Mutations in a nanobody modelled against TnP I resolvase

The starting design was a 115-residue nanobody (VHH), modelled against a helix–loop–helix segment of TnP I resolvase from Schnuerera ultunensis (the target sequence may represent one domain). All structures and binding outcomes were predicted, and none was measured. Nanobody numbering is sequential.

Target: MMEEFKEYLALQGKSKNTIDSYYLHVNGYNQWYLEAFGRDCSVLYRENILDYIGYLRNIKKDTGRTINCKISALIKYNELLIENEIQQDQVVSKKDNIKVQQTFANPSDVTKCYEAHYSIPQKSN

Starting nanobody: EVQLVESGGGLVQAGESLRLSCAASGSLAPDHSMGWYRQPPGKQREGVAAILDDGETYYAESVKGRFAISKANAKNTVYLQMNSLRPEDTAVYYCKVSQGDDEYWGQGTQVTVSS

This is the structural model for those sequences.
């Protein structure tokens, strides 16, 4: 599926950097799944997505921005699985994104998944 | 702004070849990607082939081994060599350029393959 994933992203017009980033992010999920369950991942289950987000947040301690990049990659991978009739449901979506604390300097900037955004310290919600 | 002009479409018999061209003009970013898409009669538009900024190429399964995408960087022109054409390849073929969040589409060129 991972080579088909690159083809899917390329035929959607994604840049090389985006394709490489998304490929690494989905590989990271597949590796986490293999370590957690002792078998390769073939289908995305909603409960496993939630467990992964919890793992990223509480064990790896990824920032919300980093988690949202990984969610974006998993959304596209879920689309591929549906296109190939491997699963019926979209189980990960933009609604899973972590709310990122807005900064005063550049509150409207959108951070790309392959690019870090500057953040200044501010009070959490 | 990017402008795209496709050419090379036409009517051919099954088993024949066509070569499509797409000339891009305007403000092309160095990391743009280019691709070919097609819309068969009564169907949704589908991806056919893509060429990335590093020269890597990707193809839809239905065209692998028959179609070849290439690019002349000095001309900002992408080509689609279509060999062993079949009636199911009949479609309007579109060129696309993607750069950043922007997508640019050509007007389309008709390819008709009769059996």
């Amino acid at each position: 599926m991972m080579e088909e994933f690159k083809e899917y992203l390329a035929l959607q017009g994604k840049s090389k950097n985006t394709i490489d980033s998304y490929y690494l992010h989905v590989n990271g999920y597949n590796q986490w799944y293999l370590e957690a369950f002792g078998r390769d991942c073939s289908v995305l289950y909603r409960e496993n997505i939630l467990d992964y987000i919890g793992y990223l947040r509480n064990i790896k301690k990824d920032t919300g921005r980093t988690i949202n990049c990984k969610i974006s990659a998993l959304i596209k991978y879920n689309e591929l699985l549906i296109e190939n009739e491997i699963q019926q449901d979209q189980v990960v979506s933009k609604k899973d994104n972590i709310k990122v604390q807005q900064t005063f300097a550049n509150p409207s900037d959108v951070t790309k998944c392959y690019e870090a955004h500057y953040s200044i310290p501010q009070k959490s919600n | 702004e990017v402008q795209l002009v496709e050419s090379g479409g036409g009517l051919v018999q099954a088993g024949e070849s066509l070569r499509l061209s797409c000339a891009a003009s305007g403000s092309l970013a160095p990391d743009h990607s280019m691709g070919w898409y097609r819309q068969p009669p009564g169907k949704q538009r589908e991806g056919v082939a893509a060429i990335l900024d590093d020269g890597e190429t990707y193809y839809a399964e239905s065209v692998k081994g028959r179609f070849a995408i290439s690019k002349a960087n000095a001309k900002n022109t992408v080509y689609l060599q279509m060999n062993s054409l079949r009636p199911e390849d009949t479609a309007v073929y579109y060129c696309k350029v993607s750069q950043g969040d922007d997508e640019y589409w050509g007007q389309g060129t008709q390819v008709t393959v009769s059996s």

On the first target helix, binder Tyr58 lay against Lys6, Glu7 and Ala10, binder Ala50 met Ala10, and framework Lys64 paired with Glu7. Binder Tyr37, Lys96 and Ser33 hydrogen-bonded to the backbone of target Leu11, Gln12 and Gly13, respectively. On the second helix, binder Leu52 contacted Lys16 and Ile19, while binder Asp54 and Glu56 formed salt bridges with Lys16. Each variant was compared with the parent sequence, the best design up to that point.

(1) Variant Y58R/E103Y was predicted to be a severely compromised binder and gave no reliable pose. Binder Glu103 had only grazed target Gln12, whereas Tyr58 had covered part of the first helix. Replacing that ring with a flexible cation near target Lys6 was the more plausible cause.

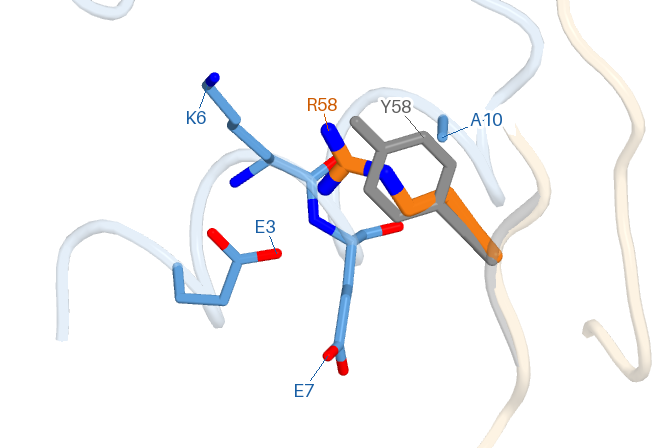
Y58R overlaid on the parent pose near target Lys6, Glu7 and Ala10, with the old side chain gray, the new one orange and target residues blue. The close-ups each come from a single predicted structure, whose polar contacts are dashed; some don't hold up in repeat predictions, and the text doesn't count them.

(2) For S33E/E56T, the predicted verdict was greatly impaired binding, without a dependable pose. Binder Ser33 had bonded to the target Gly13 backbone, where a larger, charged glutamate may not have fitted. Threonine also could not retain the salt bridge from binder Glu56 to target Lys16.

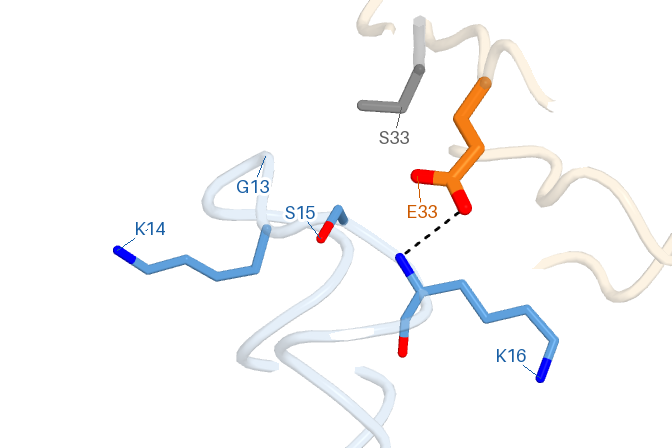
S33E beside target Gly13, Lys14, Ser15 and Lys16.

(3) With L52T/Y59F, the binder likely ranked alongside the parent sequence, which was kept. The shorter Thr52 lost leucine's packing against target Lys16 and Ile19, and Phe59 remained peripheral. New contacts from binder Ala50 to target Leu11 and binder Asp53 to the target Lys16 backbone may have compensated.

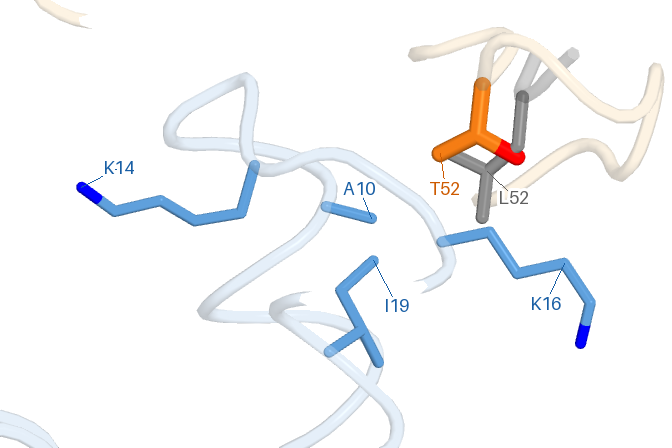
L52T among target Ala10, Lys14, Lys16 and Ile19.

(4) Variant Y58D/Y59L/K96L was modelled as a much poorer binder that could not be placed confidently. Aspartate replaced the binder's Tyr58 ring with a negative charge near target Glu7, and Leu96 could not reproduce lysine's hydrogen bond to the target Gln12 backbone. Either could have contributed.

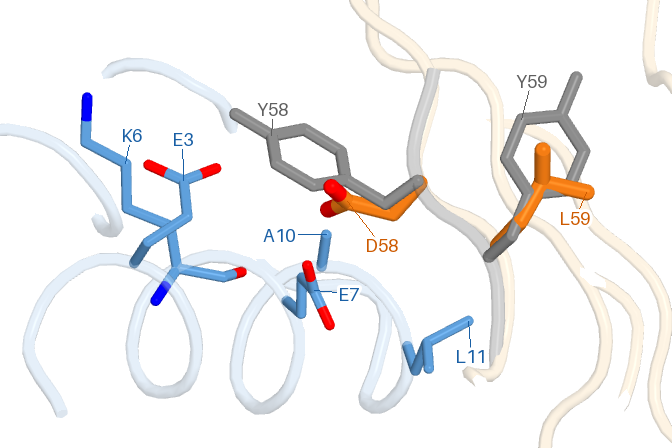
Y58D/Y59L overlaid on the parent pose near target Lys6, Glu7, Ala10 and Leu11.

(5) The Y58R/Y59V/D101K variant received a prediction of greatly impaired binding, with its pose unresolved. Besides again losing Tyr58, the binder acquired a positive charge at position 101 in CDR3, which may have repelled nearby target Lys112.

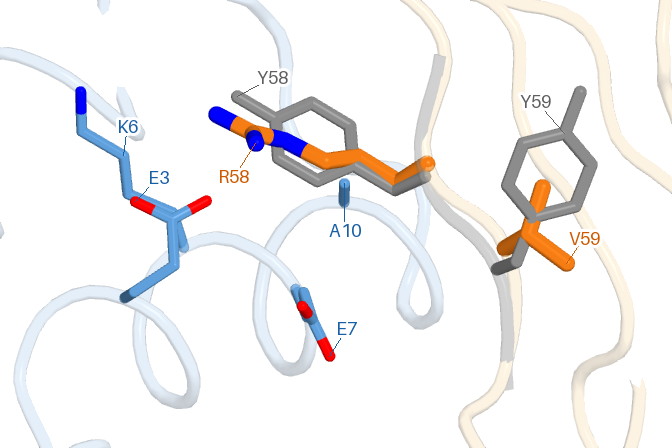
Y58R/Y59V overlaid on the parent pose near target Lys6, Glu7 and Ala10.

(6) With A29S/S33A/E56S, the binder likely ranked above the parent sequence and replaced it. Binder Ala33 gave up the hydrogen bond to target Gly13, Ser56 lost the salt bridge to target Lys16, and Ser29 only brushed target Asn125. However, the pose shifted, and binder Asp31 now hydrogen-bonded to and packed against target Asn17. This may have outweighed the losses, although no single mutation could be credited.

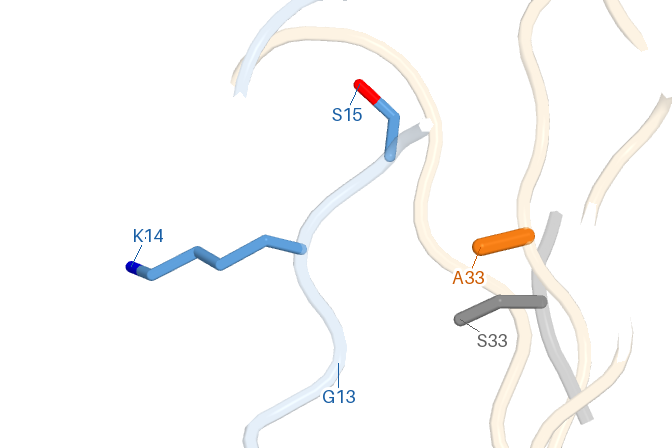
S33A beside target Gly13, Lys14 and Ser15.

(7) Variant A33N/Y59N/S98T behaved in the model as a severely compromised binder. Binder Asn33 gained a hydrogen bond to the target Lys14 backbone, Thr98 added packing on target Gly13, and Asn59 stayed marginal. Binder Asp31, however, lost its hold on target Asn17, suggesting that extra bulk at position 33 had disturbed CDR1.

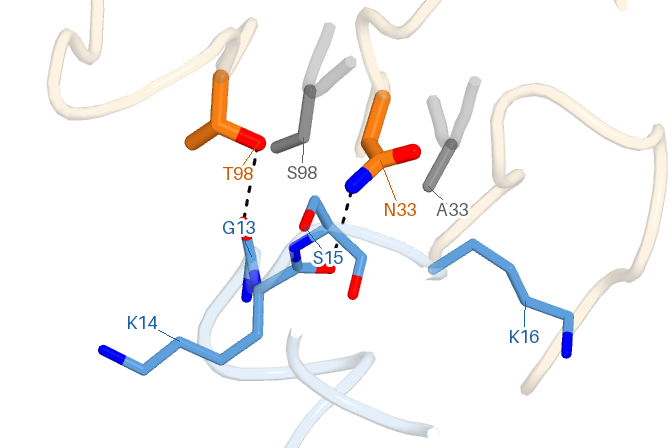
A33N/S98T near target Gly13, Lys14, Ser15 and Lys16.

(8) For S56E/S98T, the computed verdict was improved binding, and this became the parent sequence. The restored binder Glu56 made no stable target contact. Thr98 kept serine's hydrogen bond to the target Gly13 backbone and added packing there, plausibly through its methyl group, although the two mutations were not separated.

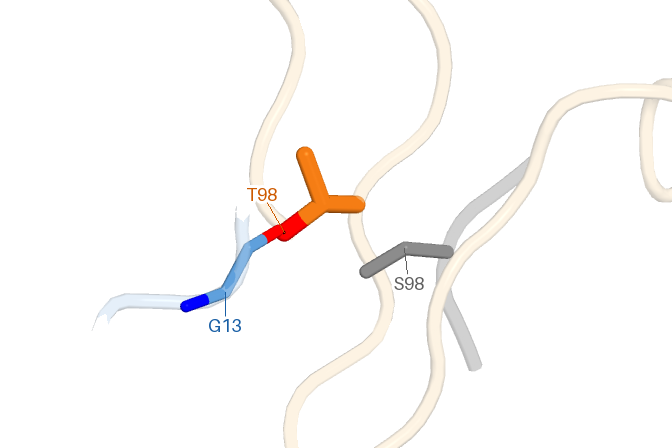
S98T beside target Gly13.

(9) With D31S/D54T/D101E, the binder likely ranked below the parent sequence. Binder Asp31 had hydrogen-bonded to target Ser15 and Asn17, which the shorter serine hardly reached. Thr54 still lay against target Lys16 but lacked the charge for a salt bridge. New contacts from binder Glu56 to target Lys16 and binder Glu101 to target Thr111 apparently did not compensate.

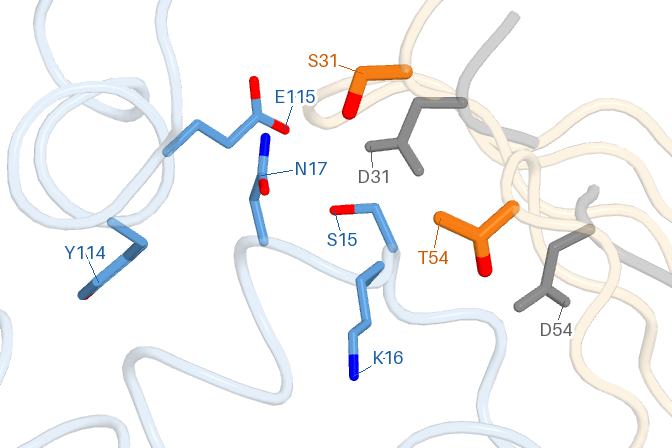
D31S/D54T near target Ser15, Lys16 and Asn17.

(10) Variant D31R/D53Y/D54L was predicted to bind far less well, and no credible pose emerged. The binder lost three carboxylates around the start of the second target helix, including the partners of Asn17 and Lys16. A helix N-terminus generally favors negative charge, so arginine was probably ill-suited there.

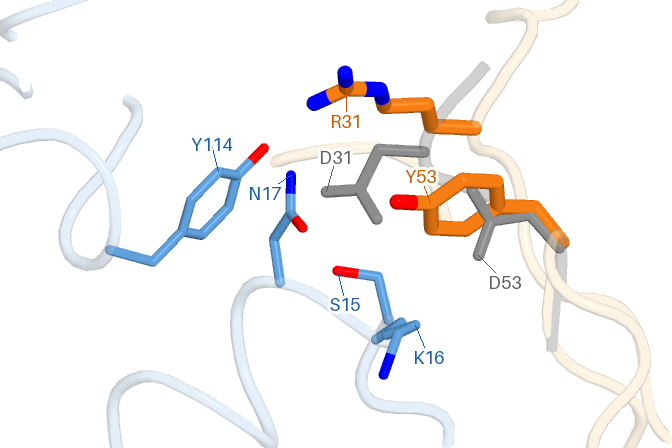
D31R/D53Y overlaid on the parent pose near target Ser15, Lys16 and Asn17.

(11) For D31L/Y58H/Y59H, the prediction was greatly impaired binding with no trustworthy pose. Leucine could not make the side-chain hydrogen bonds of binder Asp31, and histidine offered the first target helix a smaller, more polar ring than Tyr58. Their effects could not be distinguished.

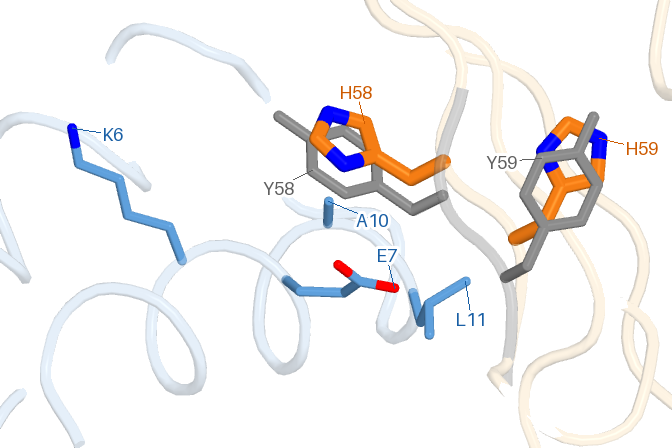
Y58H/Y59H near target Lys6, Glu7, Ala10 and Leu11.

(12) With Y59N, the binder likely ranked level with the parent sequence, which was retained. Both side chains only skimmed target Glu7 and Leu11. This tolerance, together with the gain in variant 8, pointed to A33N as the likely liability in variant 7.

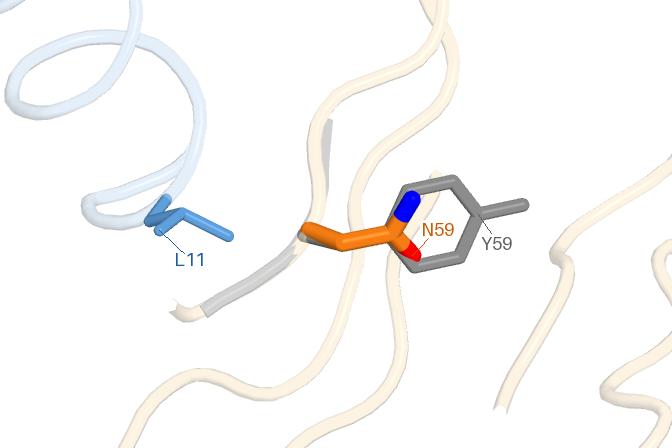
Y59N beside target Leu11.

(13) Variant D31E/A33N/A50I was modelled as a severely compromised binder without a reliable pose. All three side chains grew. Glutamate may have overshot target Ser15 and Asn17, asparagine may have crowded the target loop, and isoleucine may not have fitted where binder Ala50 met target Ala10.

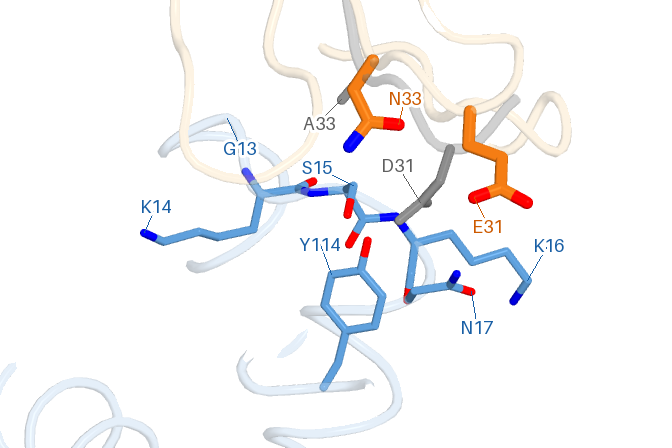
D31E/A33N overlaid on the parent pose near target Gly13 to Asn17.

(14) For D53S, the predicted verdict was improved binding, and the mutation was carried forward. Like aspartate, binder Ser53 made only glancing contact with target Lys16. Elsewhere, binder Asp31 gained a hydrogen bond to the target Lys16 backbone, and binder Asp101 packed against target Lys112. The benefit thus appeared indirect, perhaps from reduced repulsion among the binder's acidic residues.

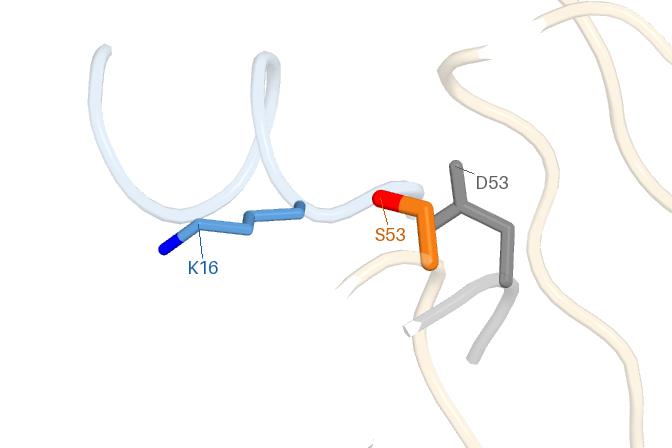
D53S beside target Lys16.

(15) With A33S/Y58S/K96E, the binder likely ranked far below the parent sequence, and its placement was uncertain. Ser33 had been accommodated in the starting design. Suspicion therefore fell on the loss of the binder's Tyr58 ring and on Glu96, which could not donate lysine's hydrogen bond to the target Gln12 backbone.

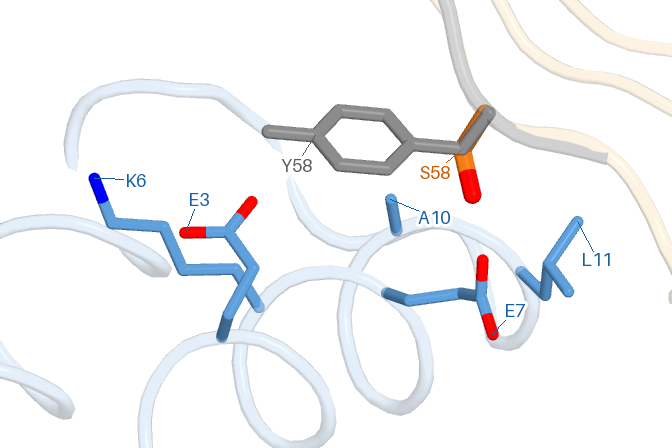
Y58S overlaid on the parent pose near target Lys6, Glu7, Ala10 and Leu11.

(16) Variant D31E/T98S behaved in the model as a compromised binder. Binder Glu31 still engaged target Asn17 but lost the bonds to Ser15 and to the Lys16 and Asn17 backbone. Ser98 kept its bond to target Gly13, while binder Asp101 lost its packing on target Lys112. Charge alone seemed insufficient at position 31, although T98S may also have contributed.

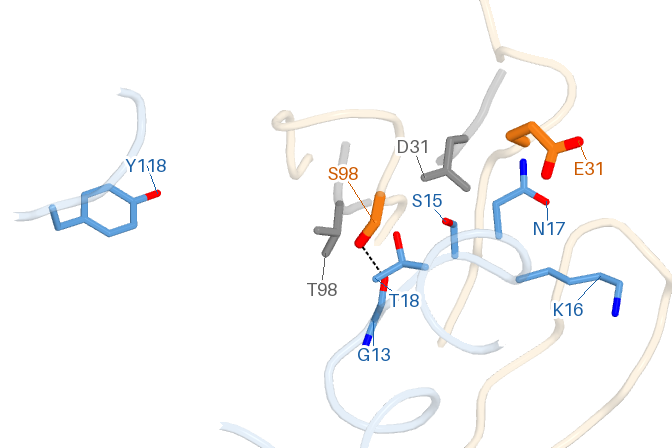
D31E/T98S near target Gly13, Ser15, Lys16 and Asn17.

(17) For Y58V/Y59F, the computed verdict was impaired binding. Binder Val58 contacted target Glu7, Ala10 and Leu11 but no longer Lys6, and Phe59 stayed peripheral. Packing of binder Ala50 on target Ala10 and binder Leu52 on target Lys16 also disappeared. Valine apparently replaced only part of the ring's surface.

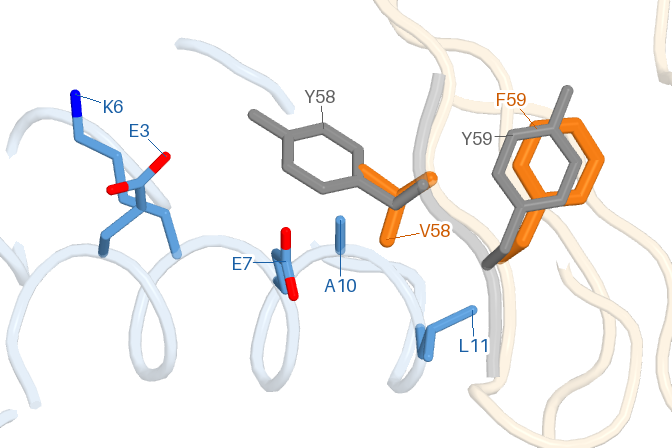
Y58V/Y59F near target Lys6, Glu7, Ala10 and Leu11.

(18) With A50Y/G100I, the binder likely ranked far below the parent sequence and had no dependable pose. Tyrosine probably overfilled the space between binder Ala50 and target Ala10. Isoleucine may also have strained CDR3, where Gly100 had lightly touched target Tyr114.

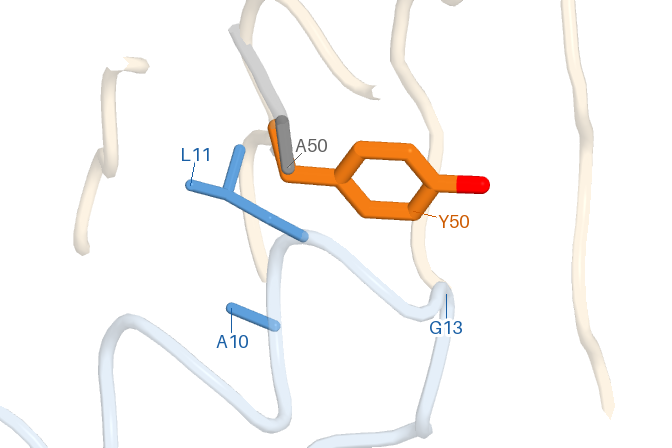
A50Y near target Ala10, Leu11 and Gly13.

The best design was variant 14, carrying A29S/S33A/D53S/S98T relative to the start. It was predicted to bind far better than the starting design, with moderate confidence in the interface.

Final nanobody: EVQLVESGGGLVQAGESLRLSCAASGSLSPDHAMGWYRQPPGKQREGVAAILSDGETYYAESVKGRFAISKANAKNTVYLQMNSLRPEDTAVYYCKVTQGDDEYWGQGTQVTVSS

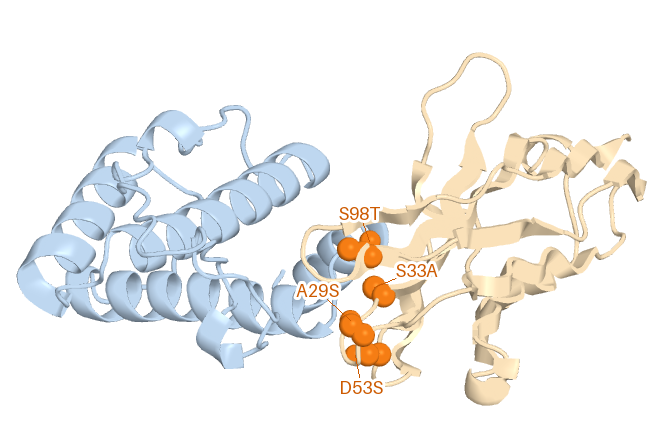
The final complex, with the target pale blue, the binder pale orange and side chains differing from the start as orange spheres.

The predictions favored a binder that gripped both target helices and the backbone between them. On the first helix, they favored the broad ring of binder Tyr58 over target Lys6, Glu7 and Ala10, a small Ala50, and Lys64 opposite target Glu7. Binder Tyr37, Lys96 and Thr98 supplied hydrogen bonds to the target backbone from Leu11 to Gly13. At the second helix, short carboxylates were preferred, with binder Asp31 at target Ser15 to Asn17 and binder Asp54 at target Lys16, alongside Leu52 packing and a neutral Ser53. Binder Asp101 added a salt bridge to target Lys112, while position 59 was permissive.

The changes to avoid were added bulk at binder positions 33 and 50, replacement of Asp31 or Tyr58, and loss of the Lys96 donor. These cautions were inferred from variants with several mutations, so individual contributions remained uncertain.